Researcher: The target is RutR, an HTH-type transcriptional regulator from an unclassified Marinobacterium, and the binder is a 74-residue minibinder.

Target sequence: MNQDSNTGAIRQRNRQLIINAAVREFAQKGFSGTTVQSIADRAELPKPNVHYYFGSKEALYQEVLTHILSLWDGSLDLLVAEDDPKAFITEYISKKITFSRENPEASRIFAAEVINGAPHMKKRFGKQYHEWFTGRCDIIKQWQSTGKVNPDLSAEHLLFIIWASTQHYADYELQVKAALGQRRLNLEVYDQAEKTLTALVLAGMQIS

Starting binder: MSSASKAERRAFKRRLIERITAYVSENVKDPDLQYKAKEAGFKVVFEAAEQGLFGRGDEEVLAKAKAVIRKYIQ

Structure prediction before any mutation:
Amino acid sequence: MNQDSNTGAIRQRNRQLIINAAVREFAQKGFSGTTVQSIADRAELPKPNVHYYFGSKEALYQEVLTHILSLWDGSLDLLVAEDDPKAFITEYISKKITFSRENPEASRIFAAEVINGAPHMKKRFGKQYHEWFTGRCDIIKQWQSTGKVNPDLSAEHLLFIIWASTQHYADYELQVKAALGQRRLNLEVYDQAEKTLTALVLAGMQIS
Amino acid sequence: MSSASKAERRAFKRRLIERITAYVSENVKDPDLQYKAKEAGFKVVFEAAEQGLFGRGDEEVLAKAKAVIRKYIQ
Repeated sequence: MNQDSNTGAIRQRNRQLIINAAVREFAQKGFSGTTVQSIADRAELPKPNVHYYFGSKEALYQEVLTHILSLWDGSLDLLVAEDDPKAFITEYISKKITFSRENPEASRIFAAEVINGAPHMKKRFGKQYHEWFTGRCDIIKQWQSTGKVNPDLSAEHLLFIIWASTQHYADYELQVKAALGQRRLNLEVYDQAEKTLTALVLAGMQIS
Repeated sequence: MSSASKAERRAFKRRLIERITAYVSENVKDPDLQYKAKEAGFKVVFEAAEQGLFGRGDEEVLAKAKAVIRKYIQ
């Protein structure tokens, strides 16, 4: 009997459907303007199912935010001292642009939350976050100290610039579309963004 | 350190960092503890790499990292 296996697969699918619906609702309406009912309607699942999986709108919203940040952090977690700086930065920018292309609504939810003072994730940005970030920057500083990367750059601000520039294509998608005269951003736009950002960053890093 | 040893150490660290990050994301539900859990797991990996354990024993190192991370799972 595969009843538990089928139940597990159905739970995972329904959970993911609810998360996907929540991302769209939160992106369009914000936290305050979204209801559990509107999420349920978009997921095509009964409202009690949403409450079963997540308990509350707040819990679901925090899970969405946590997932987004975990994906971005995971890309930077891969940074190790043995990396070639050119190869790592090229791959990192590519991953960030790909996220903006594939998950623009998720990026906007995160951006709106932080711009408003991160009322639902303030604890995430404490001492442990700072120590993690410092650890990432220390690797870049090792590259600078060994002559692999321009020592005149701030490691911290290099990362902030990469974050801001890559997330721009999601967070300000409407403005990018208007400026380029496109109703939808095609793959060439993202390819050009990636190539341009990578070229600028590598030039600033003076990678030999 | 030789270029081959450096490449092996890099590959080892990245493989295990990916697995540790996934494990923390799935199992450490408190967002406030996720950074601490990841760094604790990464430390196990980095210490193993310094001791020359890369290239073999991935599952043993991962098991040790998971054991340390379990302290943050409630």

How does this design sit on the target?

Modeller: The structures and outcomes here all come from computation, and nothing is measured. The binder makes contact through its first two helices. On helix 1, K6, R9, R10, K13 and R14 face an acidic target loop carrying E82 and D83, while I17 and E18 rest against the target's L78. On helix 2, Y35 hydrogen-bonds to the target's D73 and lies among R124, Q128, Y129 and W132. The binder's K38 and E39 form salt bridges with the target's D77 and R136, respectively.

Researcher: The opening round makes the change R14K in binder helix 1. What happens?

Modeller: R14K is predicted to be beneficial. Like the arginine, the lysine hydrogen-bonds to the backbone of the target's L78 and pairs with D83. It gives up packing against L78 and a salt bridge to E91, but it also avoids the target's positively charged K95. Relief of that repulsion may explain the gain, as may a new contact between the binder's E39 and the target's W132. This design becomes the template, on which further changes are made.

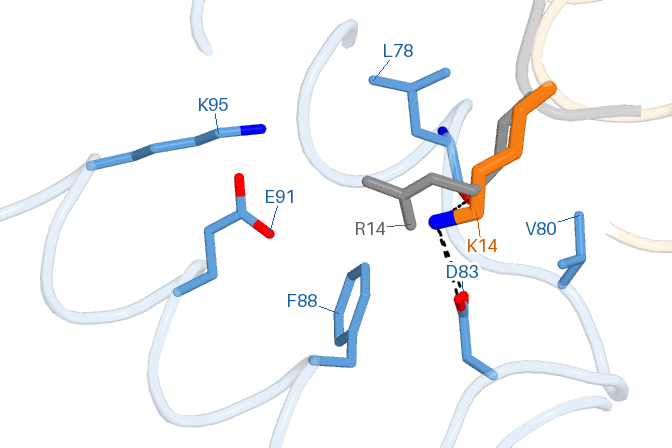
R14K is shown with the old side chain in gray, the new one in orange, and target residues including L78, D83, E91 and K95 in blue. Throughout, dashed lines are the polar contacts of just the one model drawn; the discussion ignores those that don't recur across predictions.

Researcher: What about E18Y, one turn along that helix?

Modeller: The change is predicted to be neutral. Glutamate lies against the target's L78, whereas tyrosine only grazes it, so the ring adds little hydrophobic contact. The binder's P31 picks up a contact with the target's R124, with no evident benefit. The template keeps E18.

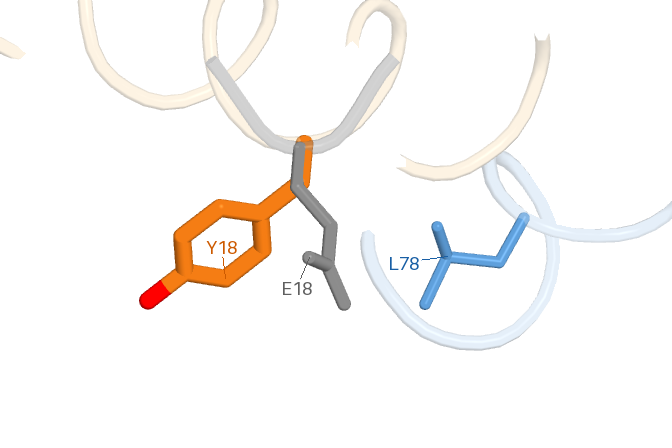
E18Y is shown beside the target's L78.

Researcher: And T21Q, further along helix 1?

Modeller: This variant is predicted to bind more tightly. Threonine hardly reaches the target's D77. The longer glutamine hydrogen-bonds to both D77 and the backbone of G74, which plausibly accounts for the improvement. On helix 2, P31 gains contact with the target's R124 while Q34 and Y35 lose theirs. Q21 joins K14 in the template.

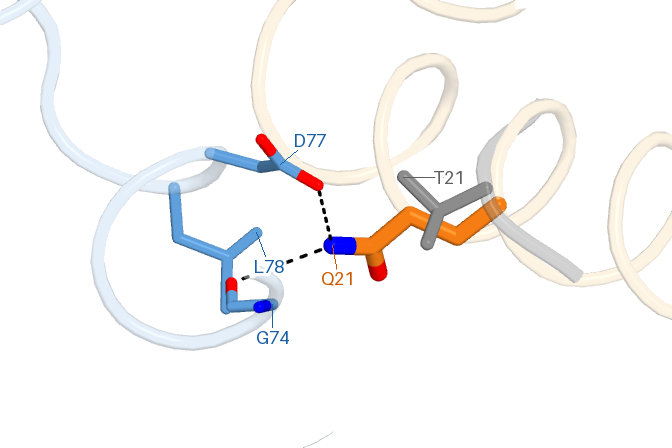
T21Q is shown with the target's G74, D77 and L78.

Researcher: How does K13I/I17Y fare, with both changes in helix 1?

Modeller: Together they are predicted to be strongly deleterious. K13 lies against the target's V80 and forms a salt bridge with E82, but isoleucine loses both and merely brushes L78. Y17 keeps the contacts of I17 with D77 and L78, reaches G74 and adds a hydrogen bond to D77. The pose shifts, however, and the binder's K6 and R9 stop resting on E82, while Q34 and Y35 return to the target's R124. The lost charge, the bulkier ring or both could be responsible. The template stands.

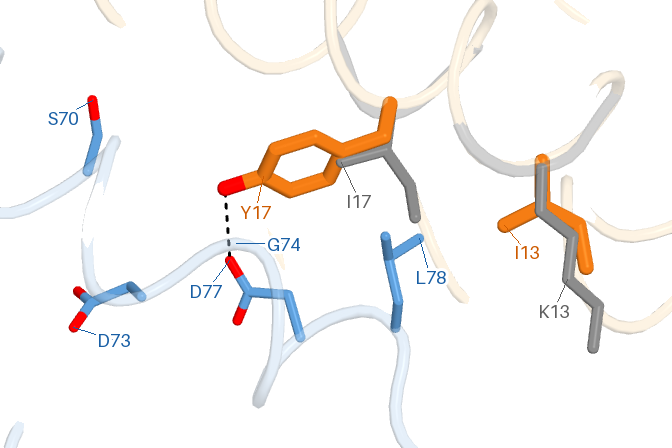
K13I/I17Y is shown with the old binder laid onto the new pose, near the target's S70, D73, G74, D77 and L78.

Researcher: On helix 2, what comes of Y35H/K36Y?

Modeller: The pair is predicted to bind more weakly. Histidine keeps the tyrosine's hydrogen bond to the target's D73 and its contacts with Q128, Y129 and W132. Y36 leans on Q128 as the lysine does, and the backbone of the binder's D32 gains a hydrogen bond to Q128. These contacts don't explain the loss. The smaller ring may fill the site less well, but position 36 could also be the cause. Neither change is kept.

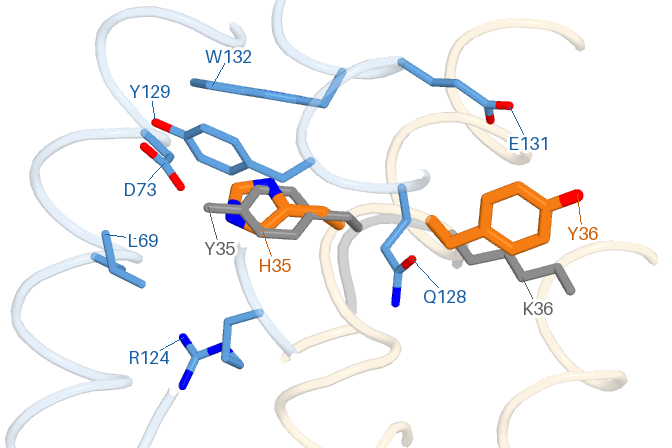
Y35H/K36Y is shown among target residues including D73, Q128, Y129 and W132.

Researcher: What does Y35K do by itself?

Modeller: It is predicted to be highly deleterious. The variant has no reliable placement on the target, so its contacts cannot be described. Lysine might seem a good partner for the target's D73, but it lacks the broad ring that tyrosine sets against Y129 and W132. I infer that this site needs packing that a flexible, charged chain cannot supply. Y35 stays.

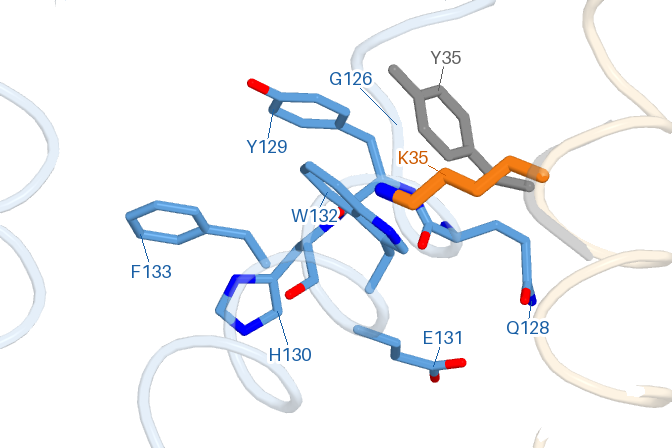
Y35K is shown with the variant laid onto the earlier design's pose, near the target's Q128, Y129 and W132.

Researcher: Back on helix 1, how does K14Y compare with the template?

Modeller: Binding is predicted to be far weaker. Tyrosine keeps the hydrogen bond to the backbone of the target's L78, nestles against L78, V80 and D83, and hydrogen-bonds to D83. What it cannot make is the salt bridge to D83, which both arginine and lysine provide. That suggests positive charge matters more here than added surface, so K14 remains.

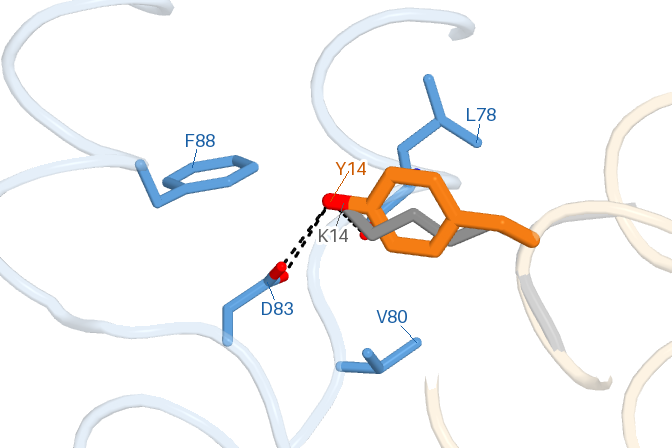
K14Y is shown with the target's L78, V80, D83 and F88.

Researcher: What is the result of S3A, near the binder's N-terminus?

Modeller: S3A is predicted to be neutral. Neither serine nor alanine makes lasting contact with the target, so removing the hydroxyl takes nothing from the interface. The template is unchanged.

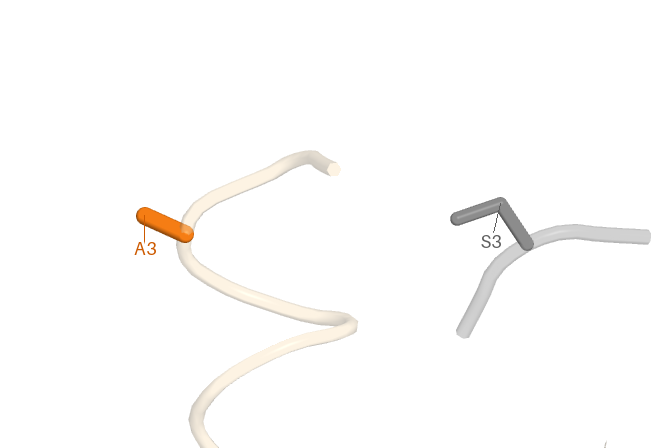
S3A is shown with the old binder laid onto the new pose and no target residue close enough to draw.

Researcher: This round changes both contact helices, with R10K/Y35Q. What is the outcome?

Modeller: The combination is predicted to bind much more weakly. K10 touches the target's E82 and D83 but lacks the arginine's salt bridge to D83. Q35 still meets Q128 and W132, yet loses D73 and Y129. Elsewhere, the binder's K14 loses its hydrogen bond to L78, P31 leaves R124, and E39 loses its salt bridge to R136. The damage fits the other replacements of Y35, though R10K may share the blame. Both changes are dropped.

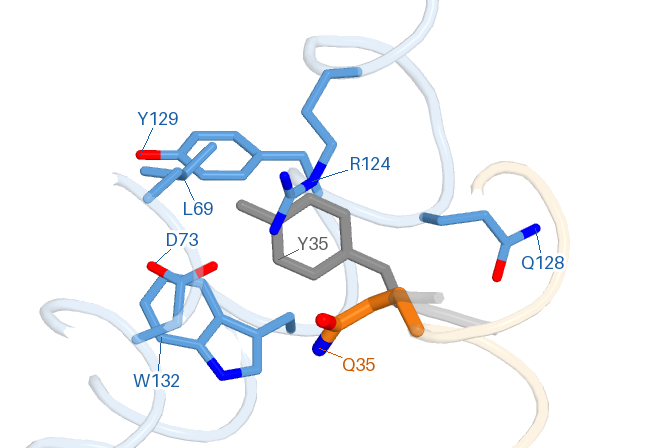
Y35Q is shown among target residues including D73, Q128, Y129 and W132.

Researcher: What about K6A, early in helix 1?

Modeller: The prediction is neutral. Lysine touches the target's E82 but also sits near the like-charged K148. Alanine removes that repulsion along with most of the E82 contact. The effects may cancel, or both may be small. The template keeps K6.

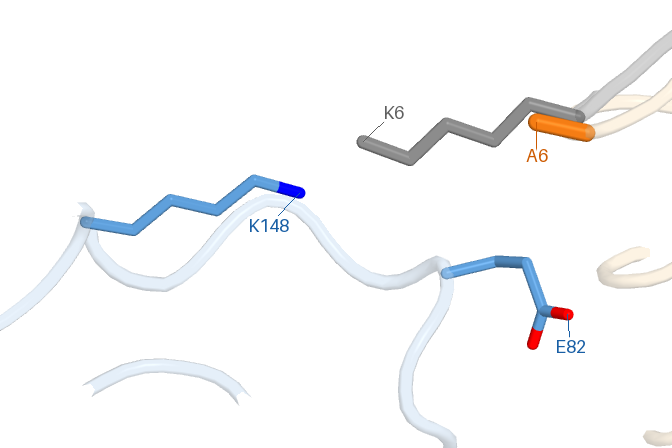
K6A is shown with the target's E82 and K148.

Researcher: And K6I at the same position?

Modeller: It is predicted to bind about as tightly as the template. Isoleucine preserves the contact with the target's E82 without putting a charge near K148, yet brings no gain. Taken with alanine, this suggests that position 6 contributes little. Lysine stays.

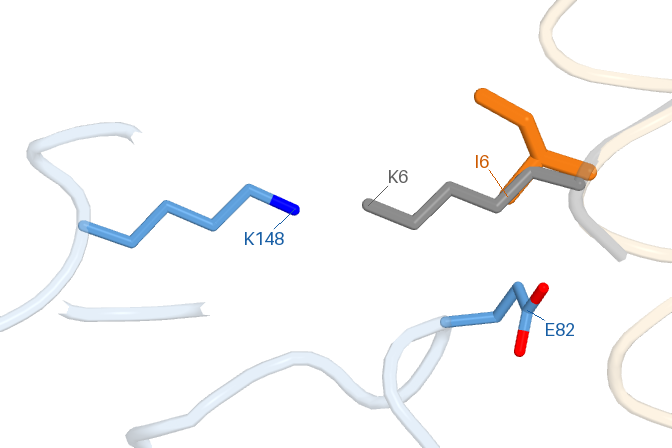
K6I is shown beside the target's E82 and K148.

Researcher: What follows from K13Y?

Modeller: That change is predicted to be severely deleterious. Tyrosine still lies against the target's V80 and E82, and the binder's R10 gains packing with D83, but the salt bridge from position 13 to E82 is gone. The earlier K13I variant lacks it too, and this single change strengthens the inference that the loop needs a positive charge here. K13 is retained.

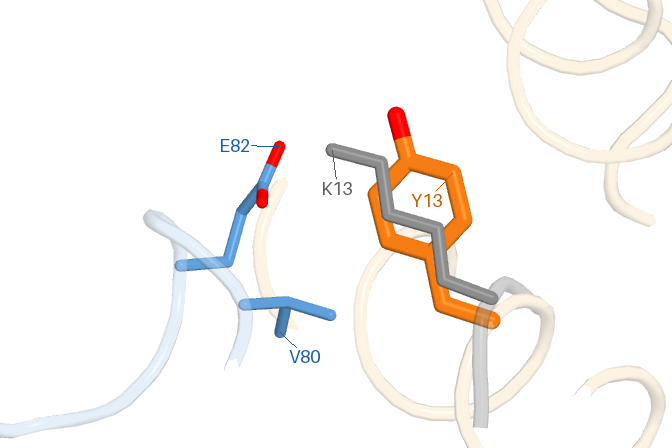
K13Y is shown with the target's V80 and E82.

Researcher: How does E18I/D32E turn out, with one change in each contact helix?

Modeller: The pair is predicted to be beneficial. I18 rests on the target's L78 as glutamate does, but offers a branched hydrocarbon that suits a leucine. D32 lies against the target's K123, whereas E32 only skims K123 and Q128. A better hydrophobic match at position 18 is plausible, since the neutral tyrosine variant scarcely reaches L78. Neither change is tested alone, though, so neither can take the credit. Both enter the template.

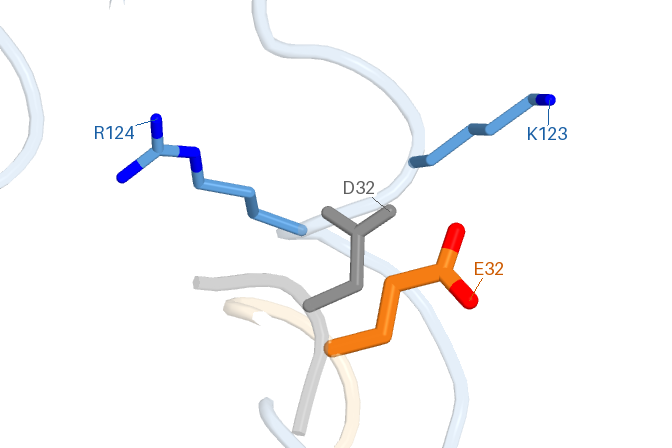
D32E is shown near the target's K123 and R124.

Researcher: What does L62M do, in helix 3?

Modeller: L62M is predicted to leave binding essentially unchanged. It exchanges one hydrophobic side chain for another, and neither has persistent contact with the target. The template keeps leucine.

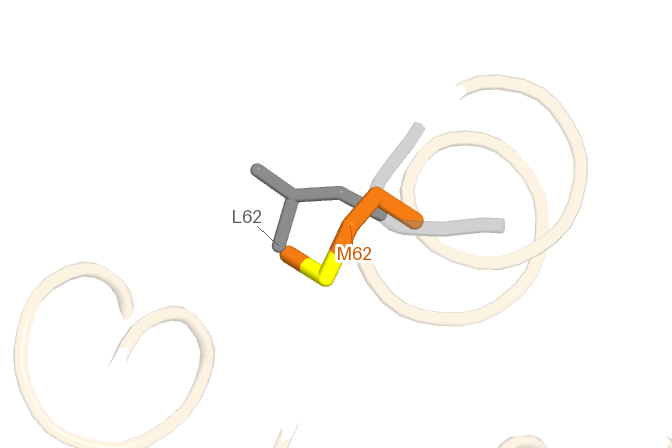
L62M is shown with no target residue near enough to draw.

Researcher: And F46M/L62M, which adds a change in helix 2?

Modeller: This too is predicted to be neutral. Phenylalanine and methionine at position 46 both make only glancing contact with the target's V80, and position 62 stays clear of the interface. The ring at 46 seems to matter little, and neither change is adopted.

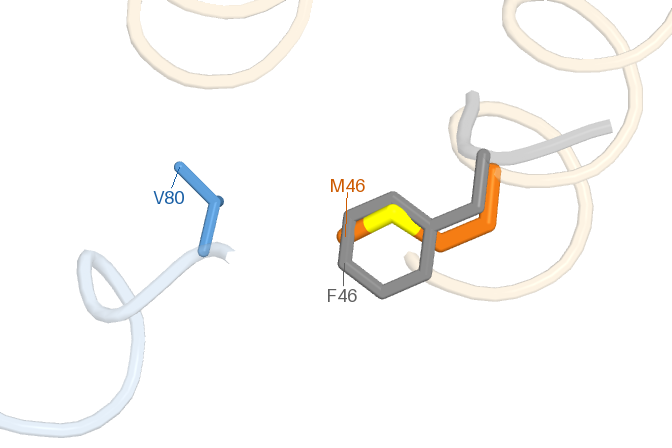
F46M is shown beside the target's V80.

Researcher: What is the effect of Q21E, in helix 1?

Modeller: Q21E is predicted to be deleterious. Glutamate has nearly the shape of glutamine, but lacks the amide NH2 that can donate hydrogen bonds, and the bonds to the target's G74 backbone and D77 disappear. It also places a negative charge against D77. The binder's E39 now sits near that acid as well, and K38 loses its packing there. Lost hydrogen bonds and repulsion probably both contribute, so Q21 stays.

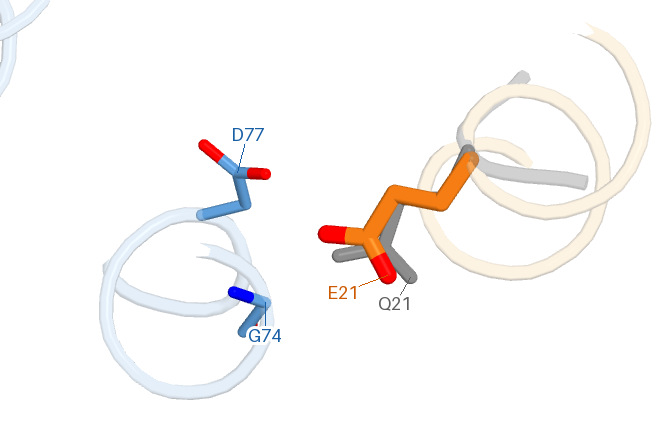
Q21E is shown with the target's G74 and D77.

Researcher: Which design is best overall?

Modeller: The template carrying R14K/E18I/T21Q/D32E. It is predicted to bind far more tightly than the starting design, and its interface is modelled with confidence.

Final binder: MSSASKAERRAFKKRLIIRIQAYVSENVKDPELQYKAKEAGFKVVFEAAEQGLFGRGDEEVLAKAKAVIRKYIQ

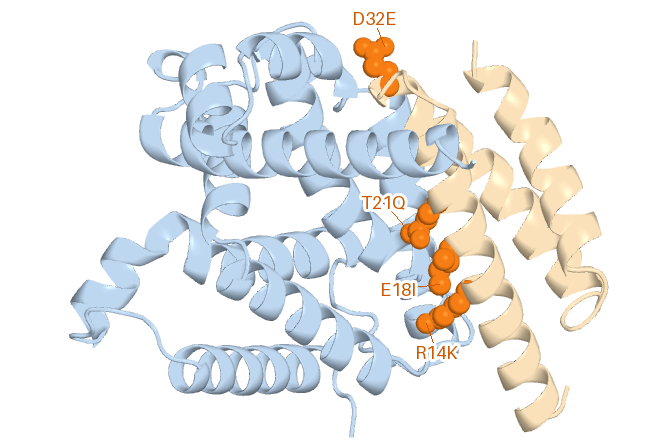
The whole final complex is shown with the target in pale blue, the binder in pale orange, and side chains that differ from the start as orange spheres.

Researcher: What does this target want from a binder?

Modeller: The predictions favor positive charges facing the target's acidic loop, especially the binder's K13 against E82 and K14 against D83, with R9 and R10 forming further salt bridges there. At position 21 they favor a neutral hydrogen-bond donor long enough to reach G74 and D77. At position 35 they favor tyrosine, which bonds to D73 while its ring fits against Y129 and W132.

The best design also sets the aliphatic I17 and I18 against the target's L78, and pairs K38 with D77 and E39 with R136, though the individual value of these contacts is not established. Binder positions 3, 6, 46 and 62 appear tolerant of the changes tried. The predictions argue against trading the lysine at 13 or 14 for tyrosine, putting an acid at 21 beside D77, or replacing Y35, particularly with a flexible polar or charged side chain.